# Tuning a minibinder against a LuxR-type helix-turn-helix protein

The starting design is an 80-residue minibinder that lays two helices against its target, an HTH LuxR-type domain-containing protein. All structures and outcomes here come from computation, with no experiment behind them.

Target sequence: MTARPENCVDLSAVGDDDRKILNLLYAGFSDASIARRLGVGHRTVQRRVQRLMEQLRANGRVALGARAQELGLLRAMRPPYETGGHPLERTPSRNP

Starting design: SEKKKEEKKKMEKILEIILNILFRTNVKVNKTIKSLPKNSKAYKKFMKIKKELQAFGIPIEQMLRQAEEEEDDDEEEEEQ

A model of the two together, with the target as the first chain:
Amino acid sequence: MTARPENCVDLSAVGDDDRKILNLLYAGFSDASIARRLGVGHRTVQRRVQRLMEQLRANGRVALGARAQELGLLRAMRPPYETGGHPLERTPSRNP
Amino acid sequence: SEKKKEEKKKMEKILEIILNILFRTNVKVNKTIKSLPKNSKAYKKFMKIKKELQAFGIPIEQMLRQAEEEEDDDEEEEEQ
């Protein structure tokens, strides 16, 4: 038996759309409303939420919310001094 | 039959709203837990609340999935 499931949690695989889904759920949007905002089908949102539950080791949507918060995926966790959703990775710090 | 479908949609909408309230409340409870000393009574109480919220949402989520898969589960509808 390998280490805990967190060894398999791949936060780099949690994309911008996935983070958006989590934050829209946190804001109270239904799956249908989320689908409209993302330009995808309702079932696509459902599948992505299910995948997120598996990726983050959450048993159910309510647990998914707490896991997302613990992992810093919700806006309520606010990136340190970075607003706009483009942290240092996106800065033009291609400083040469 | 239309009334039955409309009442079913209302039930599903209510369940979705409850699930979302549980989702958001569990996030807030989890934030509170992070601000508490782990050996405090408050920490222990909030951890229990967190788990209860998660357990409460499971059957609600399952009912929503079942309803979506069985859109027209009306085998006992009085169809001639």
């Amino acid at each position: 038996m390998t280490a805990r499931p967190e060894n398999c949690v791949d936060l780099s695989a949690v994309g911008d759309d996935d983070r958006k889904i989590l934050n829209l759920l946190y804001a109270g949007f239904s799956d249908a409303s989320i689908a409209r905002r993302l330009g995808v089908g309702h079932r696509t949102v459902q599948r992505r939420v299910q995948r997120l539950m598996e990726q983050l080791r959450a048993n159910g949507r309510v647990a998914l919310g707490a896991r997302a918060q613990e992992l810093g995926l919700l806006r309520a966790m606010r990136p340190p001094y970075e607003t706009g959703g483009h942290p240092l990775e996106r800065t033009p710090s291609r400083n040469p | 039959s239309e009334k039955k479908k409309e009442e079913k949609k209302k039930m599903e909408k209510i369940l979705e709203i409850i699930l979302n309230i549980l989702f958001r409340t569990n996030v807030k409870v989890n934030k509170t837990i992070k601000s508490l000393p782990k050996n405090s009574k408050a920490y222990k109480k909030f951890m229990k609340i967190k788990k209860e919220l998660q357990a409460f949402g499971i059957p609600i989520e399952q009912m929503l999935r079942q309803a979506e898969e069985e859109e027209d589960d009306d085998e006992e509808e009085e169809e001639q």

The binder's first helix runs from the target's S30 and D31, past L25, Y26 and G28, to the helix carrying V62, G65 and Q69. Its second helix meets the target's N59 through A63 and reaches on to Q50 and Q46. Each candidate is built on the best design so far, called the reference, and compared with it. Substitutions always refer to the binder.

1. E68T is predicted to bind about as well as the starting design, which remains the reference. The glutamate hydrogen-bonds to the target's Q46, while the shorter threonine only grazes Q46 and R43. Either that bond matters little, or new contacts elsewhere, including those from binder E16 to the target's D31 and H42, offset its loss.

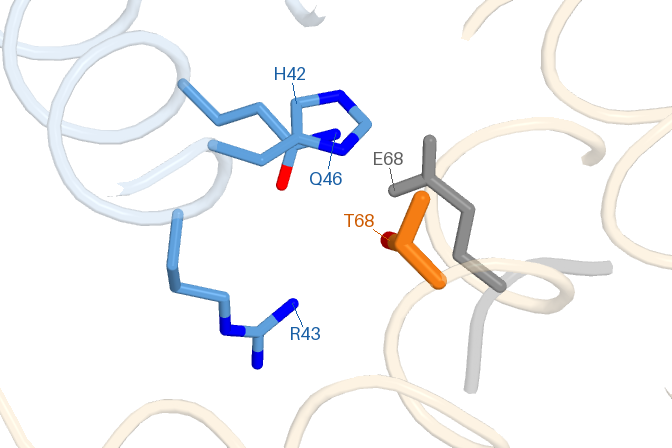
E68T near the target's H42, R43 and Q46, with the old side chain in gray, the new one in orange and target residues in blue. Only one of the repeated predictions is pictured each time, with dashes for its possible hydrogen bonds; some don't hold up in repeat predictions, and the text doesn't count them.

2. K13E/N20A/I58L is a better predicted binder and becomes the reference. K13 has no steady partner, whereas E13 forms a salt bridge with the target's R36, hydrogen-bonds to S30 and rests against A32. A20 gives up the asparagine's bond to the backbone of target L25 but still sits against G28, and L58 touches target N59 as the isoleucine did. Placing an acid beside an arginine is an appealing explanation, though the three substitutions are not tested separately.

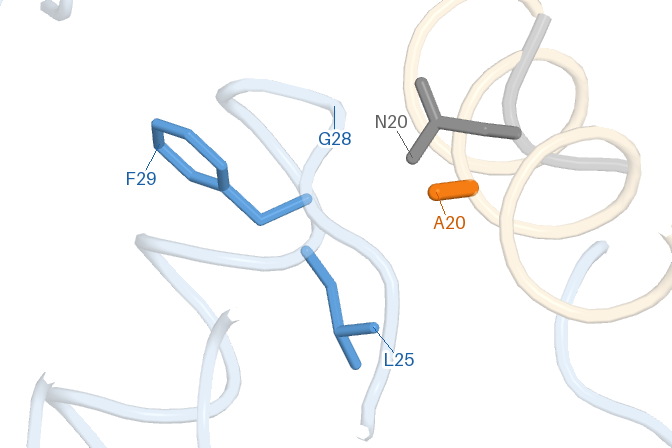
N20A beside the target's L25, G28 and F29.

3. E13R/A20I/N26F is predicted to bind far worse, and no reliable complex emerges. In the reference, E13 pairs with the target's R36, A20 lies against G28, and N26 hydrogen-bonds to the backbone of V62. Arginine would face a like charge, isoleucine could crowd the target's loop, and phenylalanine cannot make the asparagine's bond. Any of these might be responsible.

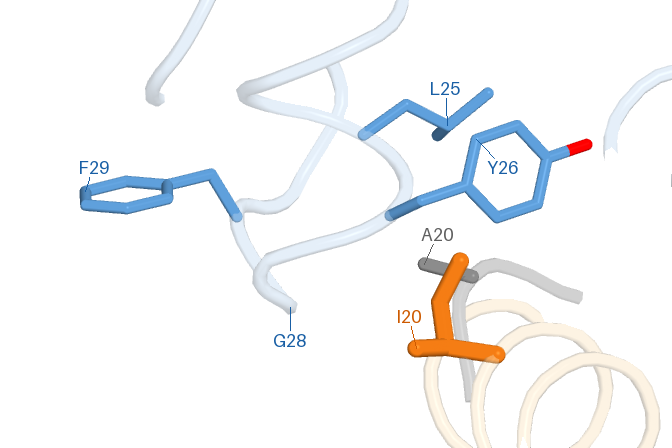
A20I with the target's L25, Y26, G28 and F29.

4. F23T/L53K/L58F also underperforms severely in silico, leaving its placement uncertain. Binder F23 normally nestles among the target's L22, L25, Y26, L64 and G65, a largely nonpolar patch that threonine would fill poorly. The candidate also puts a charge at position 53, near target V62, and a ring at 58, near target N59, so the blame cannot be assigned.

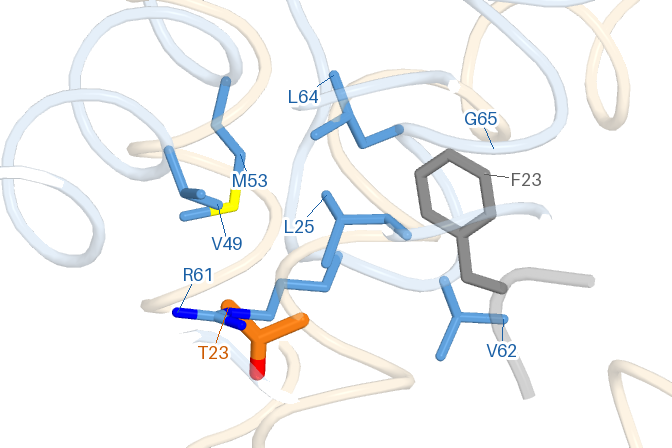
F23T laid onto the earlier design's pose, among target residues including L25, V62, L64 and G65.

5. F23Y/R24E/R65Q is a much poorer predicted binder. Y23 keeps most of the phenylalanine's packing and adds a hydrogen bond to the backbone of target L22, while E24 still leans on target Y26. Q65 loses the arginine's bond to target Q50, and binder K31 loses its bond to Y26. Burying a hydroxyl in a greasy site may cost more than its bond repays, but the other substitutions could matter too.

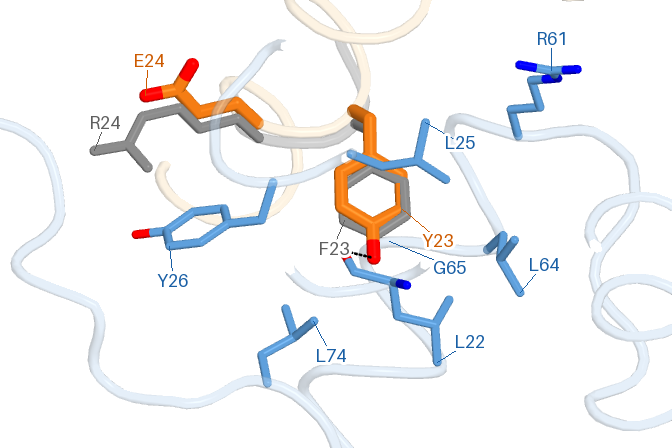
F23Y and R24E near the target's L22, L25, Y26, L64 and G65.

6. With E16Q/F23Q/E61R, predicted binding is far worse and the binder has no dependable position. The reference's E16 hydrogen-bonds to the target's H42 and Q46 and to the backbone of D31 and A32, while its E61 bonds to the backbone of target R61. The candidate neutralizes the first acid, turns the second into a positive charge facing an arginine, and replaces the F23 ring with a polar amide. Each is a plausible liability.

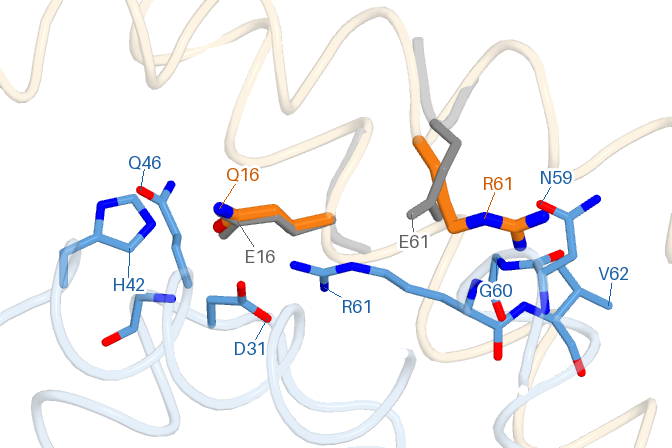
E16Q and E61R laid onto the earlier design's pose, with the target's D31, A32, H42, Q46 and R61.

7. R24T leaves predicted binding essentially unchanged, so the reference stands. Like the arginine, threonine rests against the target's Y26, and it adds a hydrogen bond to that residue's backbone. Position 24 appears to need neither a long side chain nor a positive charge.

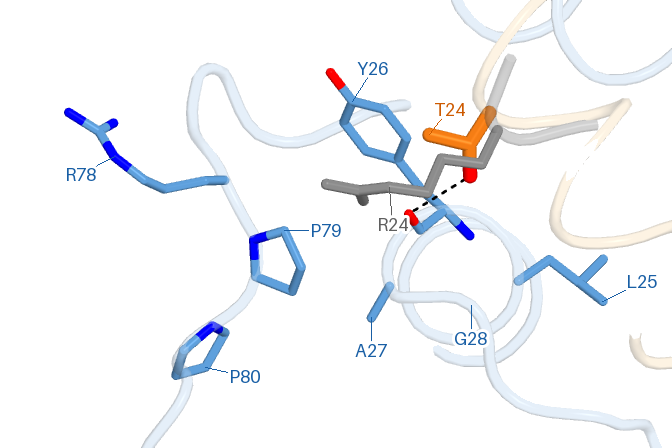
R24T beside the target's L25, Y26, A27 and G28.

8. A20G/L22E/L53E fares far worse in silico and yields no trustworthy complex. In the reference, A20 touches the target's G28, binder L22 packs against V62, and L53 lies at the edge of that same valine. Glycine tends to loosen a helix, and glutamates would make poor neighbors for a nonpolar side chain, so both folding and packing may suffer.

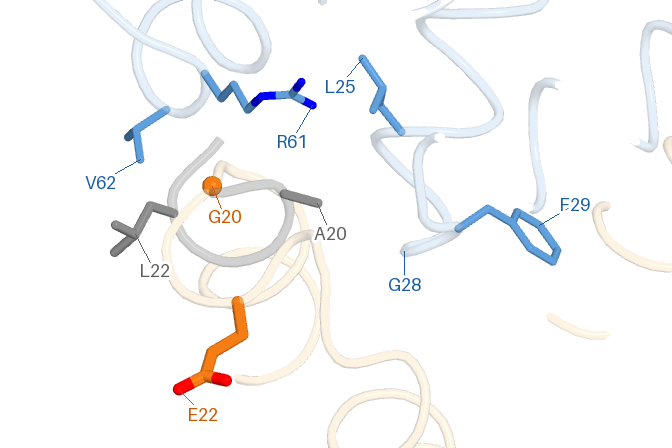
A20G and L22E with the target's L25, G28, R61 and V62.

9. E12S/V27N/L64W is predicted to bind much worse. S12 drops the glutamate's hydrogen bond to the target's Q46. N27 keeps the valine's contacts with target Y26 and Q69 but loses G65 and L74, and nearby binder N30 loses its hold on A66 and E70. W64 reaches the target's Q46 and R61, where leucine only brushed R61, but the added contact does not rescue the combination.

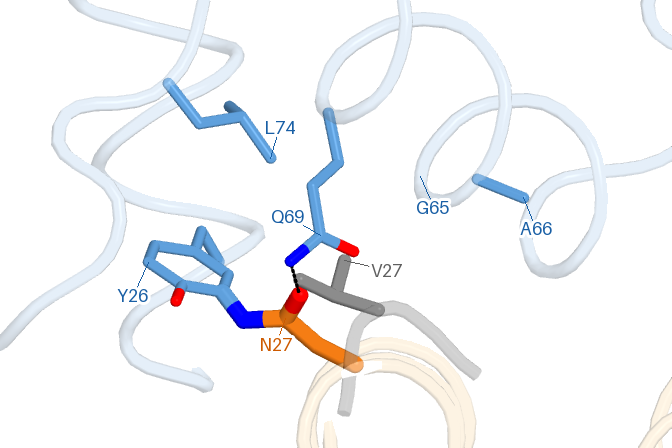
V27N facing the target's Y26, G65, A66, Q69 and L74.

10. R24I/R65T/D72W is a poorer predicted binder. I24 preserves the contact with the target's Y26. However, T65 no longer hydrogen-bonds to target Q50, and W72 lies against R43 without the aspartate's salt bridge. Losing these polar links along the second helix could explain the decline, although neither loss is tested alone.

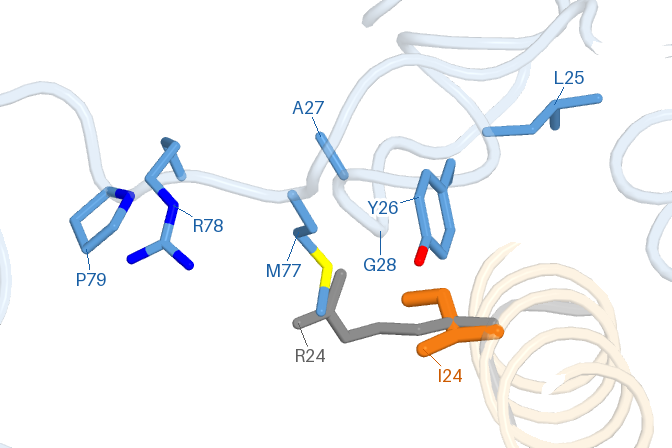
R24I near the target's Y26, G28, M77 and R78.

11. V27A outperforms the reference in silico and takes its place. Alanine keeps the valine's contacts with the target's Y26 and G65, gives up Q69 and L74, and picks up M77. Binder K31 trades its bond to target Y26 for packing and a backbone bond with M77, and A20 now touches target L25. The smaller side chain probably lets the helix settle more comfortably against the target.

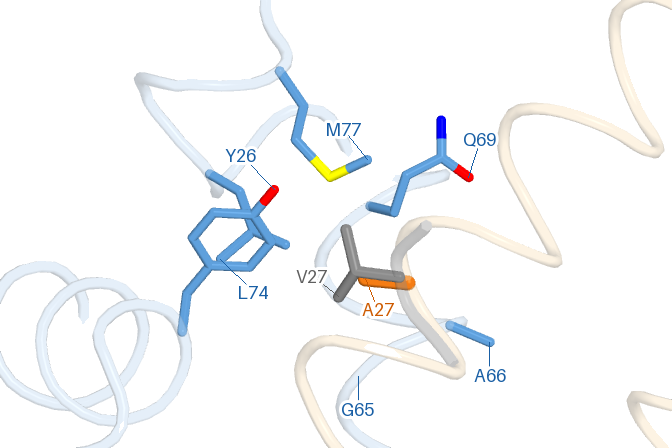
V27A among the target's Y26, G65, Q69, L74 and M77.

12. L53A is predicted to bind far worse, with no convincing bound arrangement. The leucine only skims the target's V62, so direct contacts do not explain a loss this large. It may instead support the packing between the binder's own helices, which would also fit the results for candidates carrying lysine or glutamate here.

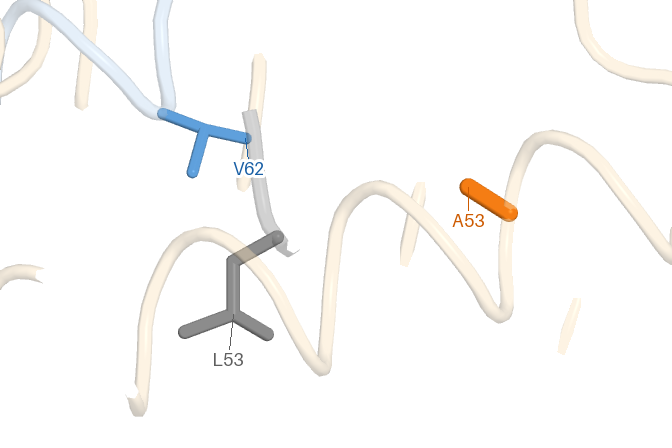
L53A laid onto the earlier design's pose, next to the target's V62.

13. A27N underperforms by a wide margin in silico. The asparagine hydrogen-bonds to the backbone of the target's G65 and A66 but loses the alanine's packing against Y26 and M77. Binder N26 and N30 also lose their bonds to target V62 and Q69, respectively. A larger, polar group here seems to make its own bonds at the expense of its neighbors.

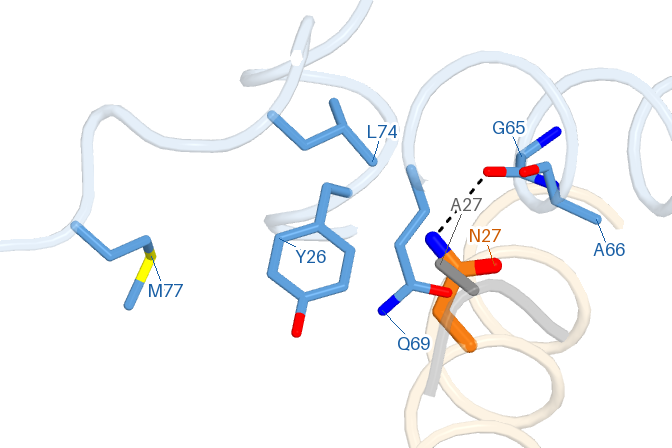
A27N with the target's Y26, G65, A66, Q69 and M77.

14. G57Q makes a far poorer predicted binder, one that cannot be placed with confidence. The glycine is only just in contact with the target's V62. Since glycine has no side chain, its value may lie in the room it leaves, and a glutamine could hold the two surfaces apart.

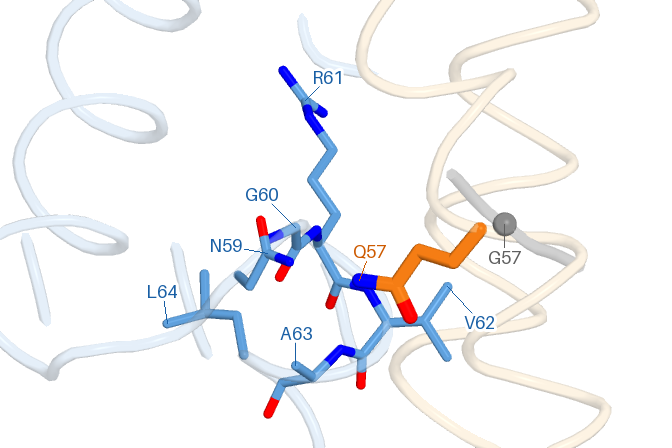
G57Q laid onto the earlier design's pose, beside the target's N59 through L64.

15. E79Q makes no appreciable difference to predicted binding, and the reference is kept. The glutamate has only a glancing contact with the target's T44, and the glutamine has no steady partner. This end of the binder appears to lie outside the working interface.

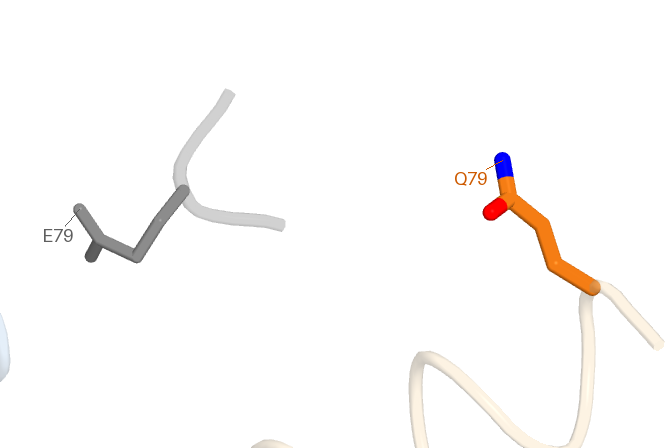
E79Q with the old binder laid onto the new pose and no target residue close enough to be drawn.

16. For E13Q/A20V/L22K, predicted binding falls sharply and the complex is left unresolved. Glutamine cannot reproduce E13's salt bridge with the target's R36. Valine adds bulk where A20 meets target L25 and G28, and lysine brings a charge to the binder leucine's spot against target V62. Their individual effects remain unknown.

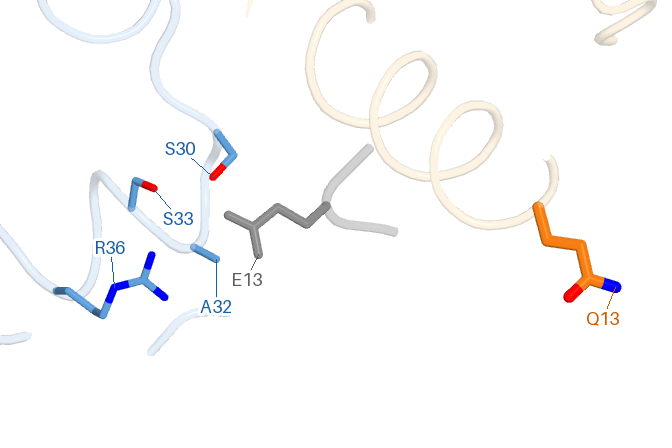
E13Q laid onto the earlier design's pose, near the target's S30, A32, S33 and R36.

The best design overall is candidate 11, which carries K13E/N20A/V27A/I58L. It is a far better predicted binder than the starting design, and its interface is modelled with confidence.

Final design: SEKKKEEKKKMEEILEIILAILFRTNAKVNKTIKSLPKNSKAYKKFMKIKKELQAFGLPIEQMLRQAEEEEDDDEEEEEQ

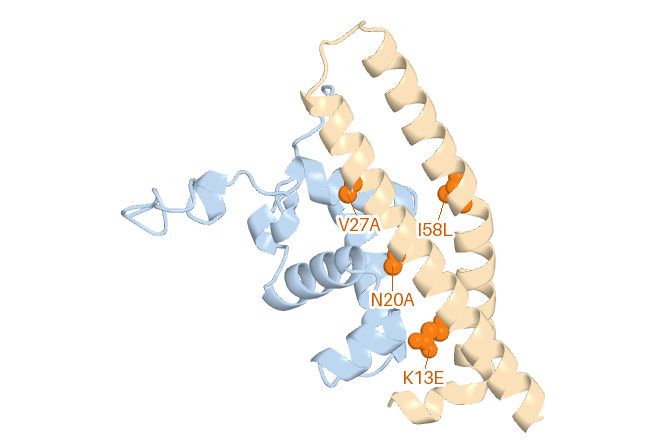
The final complex, with the target in pale blue, the binder in pale orange and side chains that differ from the start as orange spheres.

Against this target, the predictions favor a close-fitting nonpolar center. Binder F23 fills the patch around the target's L25, Y26, L64 and G65, and binder L22 covers V62. Small residues flank the ring, with alanine at 20 against target G28 and alanine at 27 against G65. Single substitutions support alanine over valine or asparagine at 27, leucine at 53 and glycine at 57. The preferences at 20, 22 and 23 rest on combined changes and are less certain.

Around that center, the favored design matches polar partners: binder E13 with target R36, E16 with H42 and nearby backbone, N26 with the V62 backbone, N30 with Q69 and E70, E61 with R61, R65 with Q50, and D72 with R43. Binder positions 24, 68 and 79 each tolerate the one substitution tried alone there. The predictions argue against adding bulk where the helices approach the target closely, putting polar or charged groups into the nonpolar center, and sacrificing good packing for an extra hydrogen bond.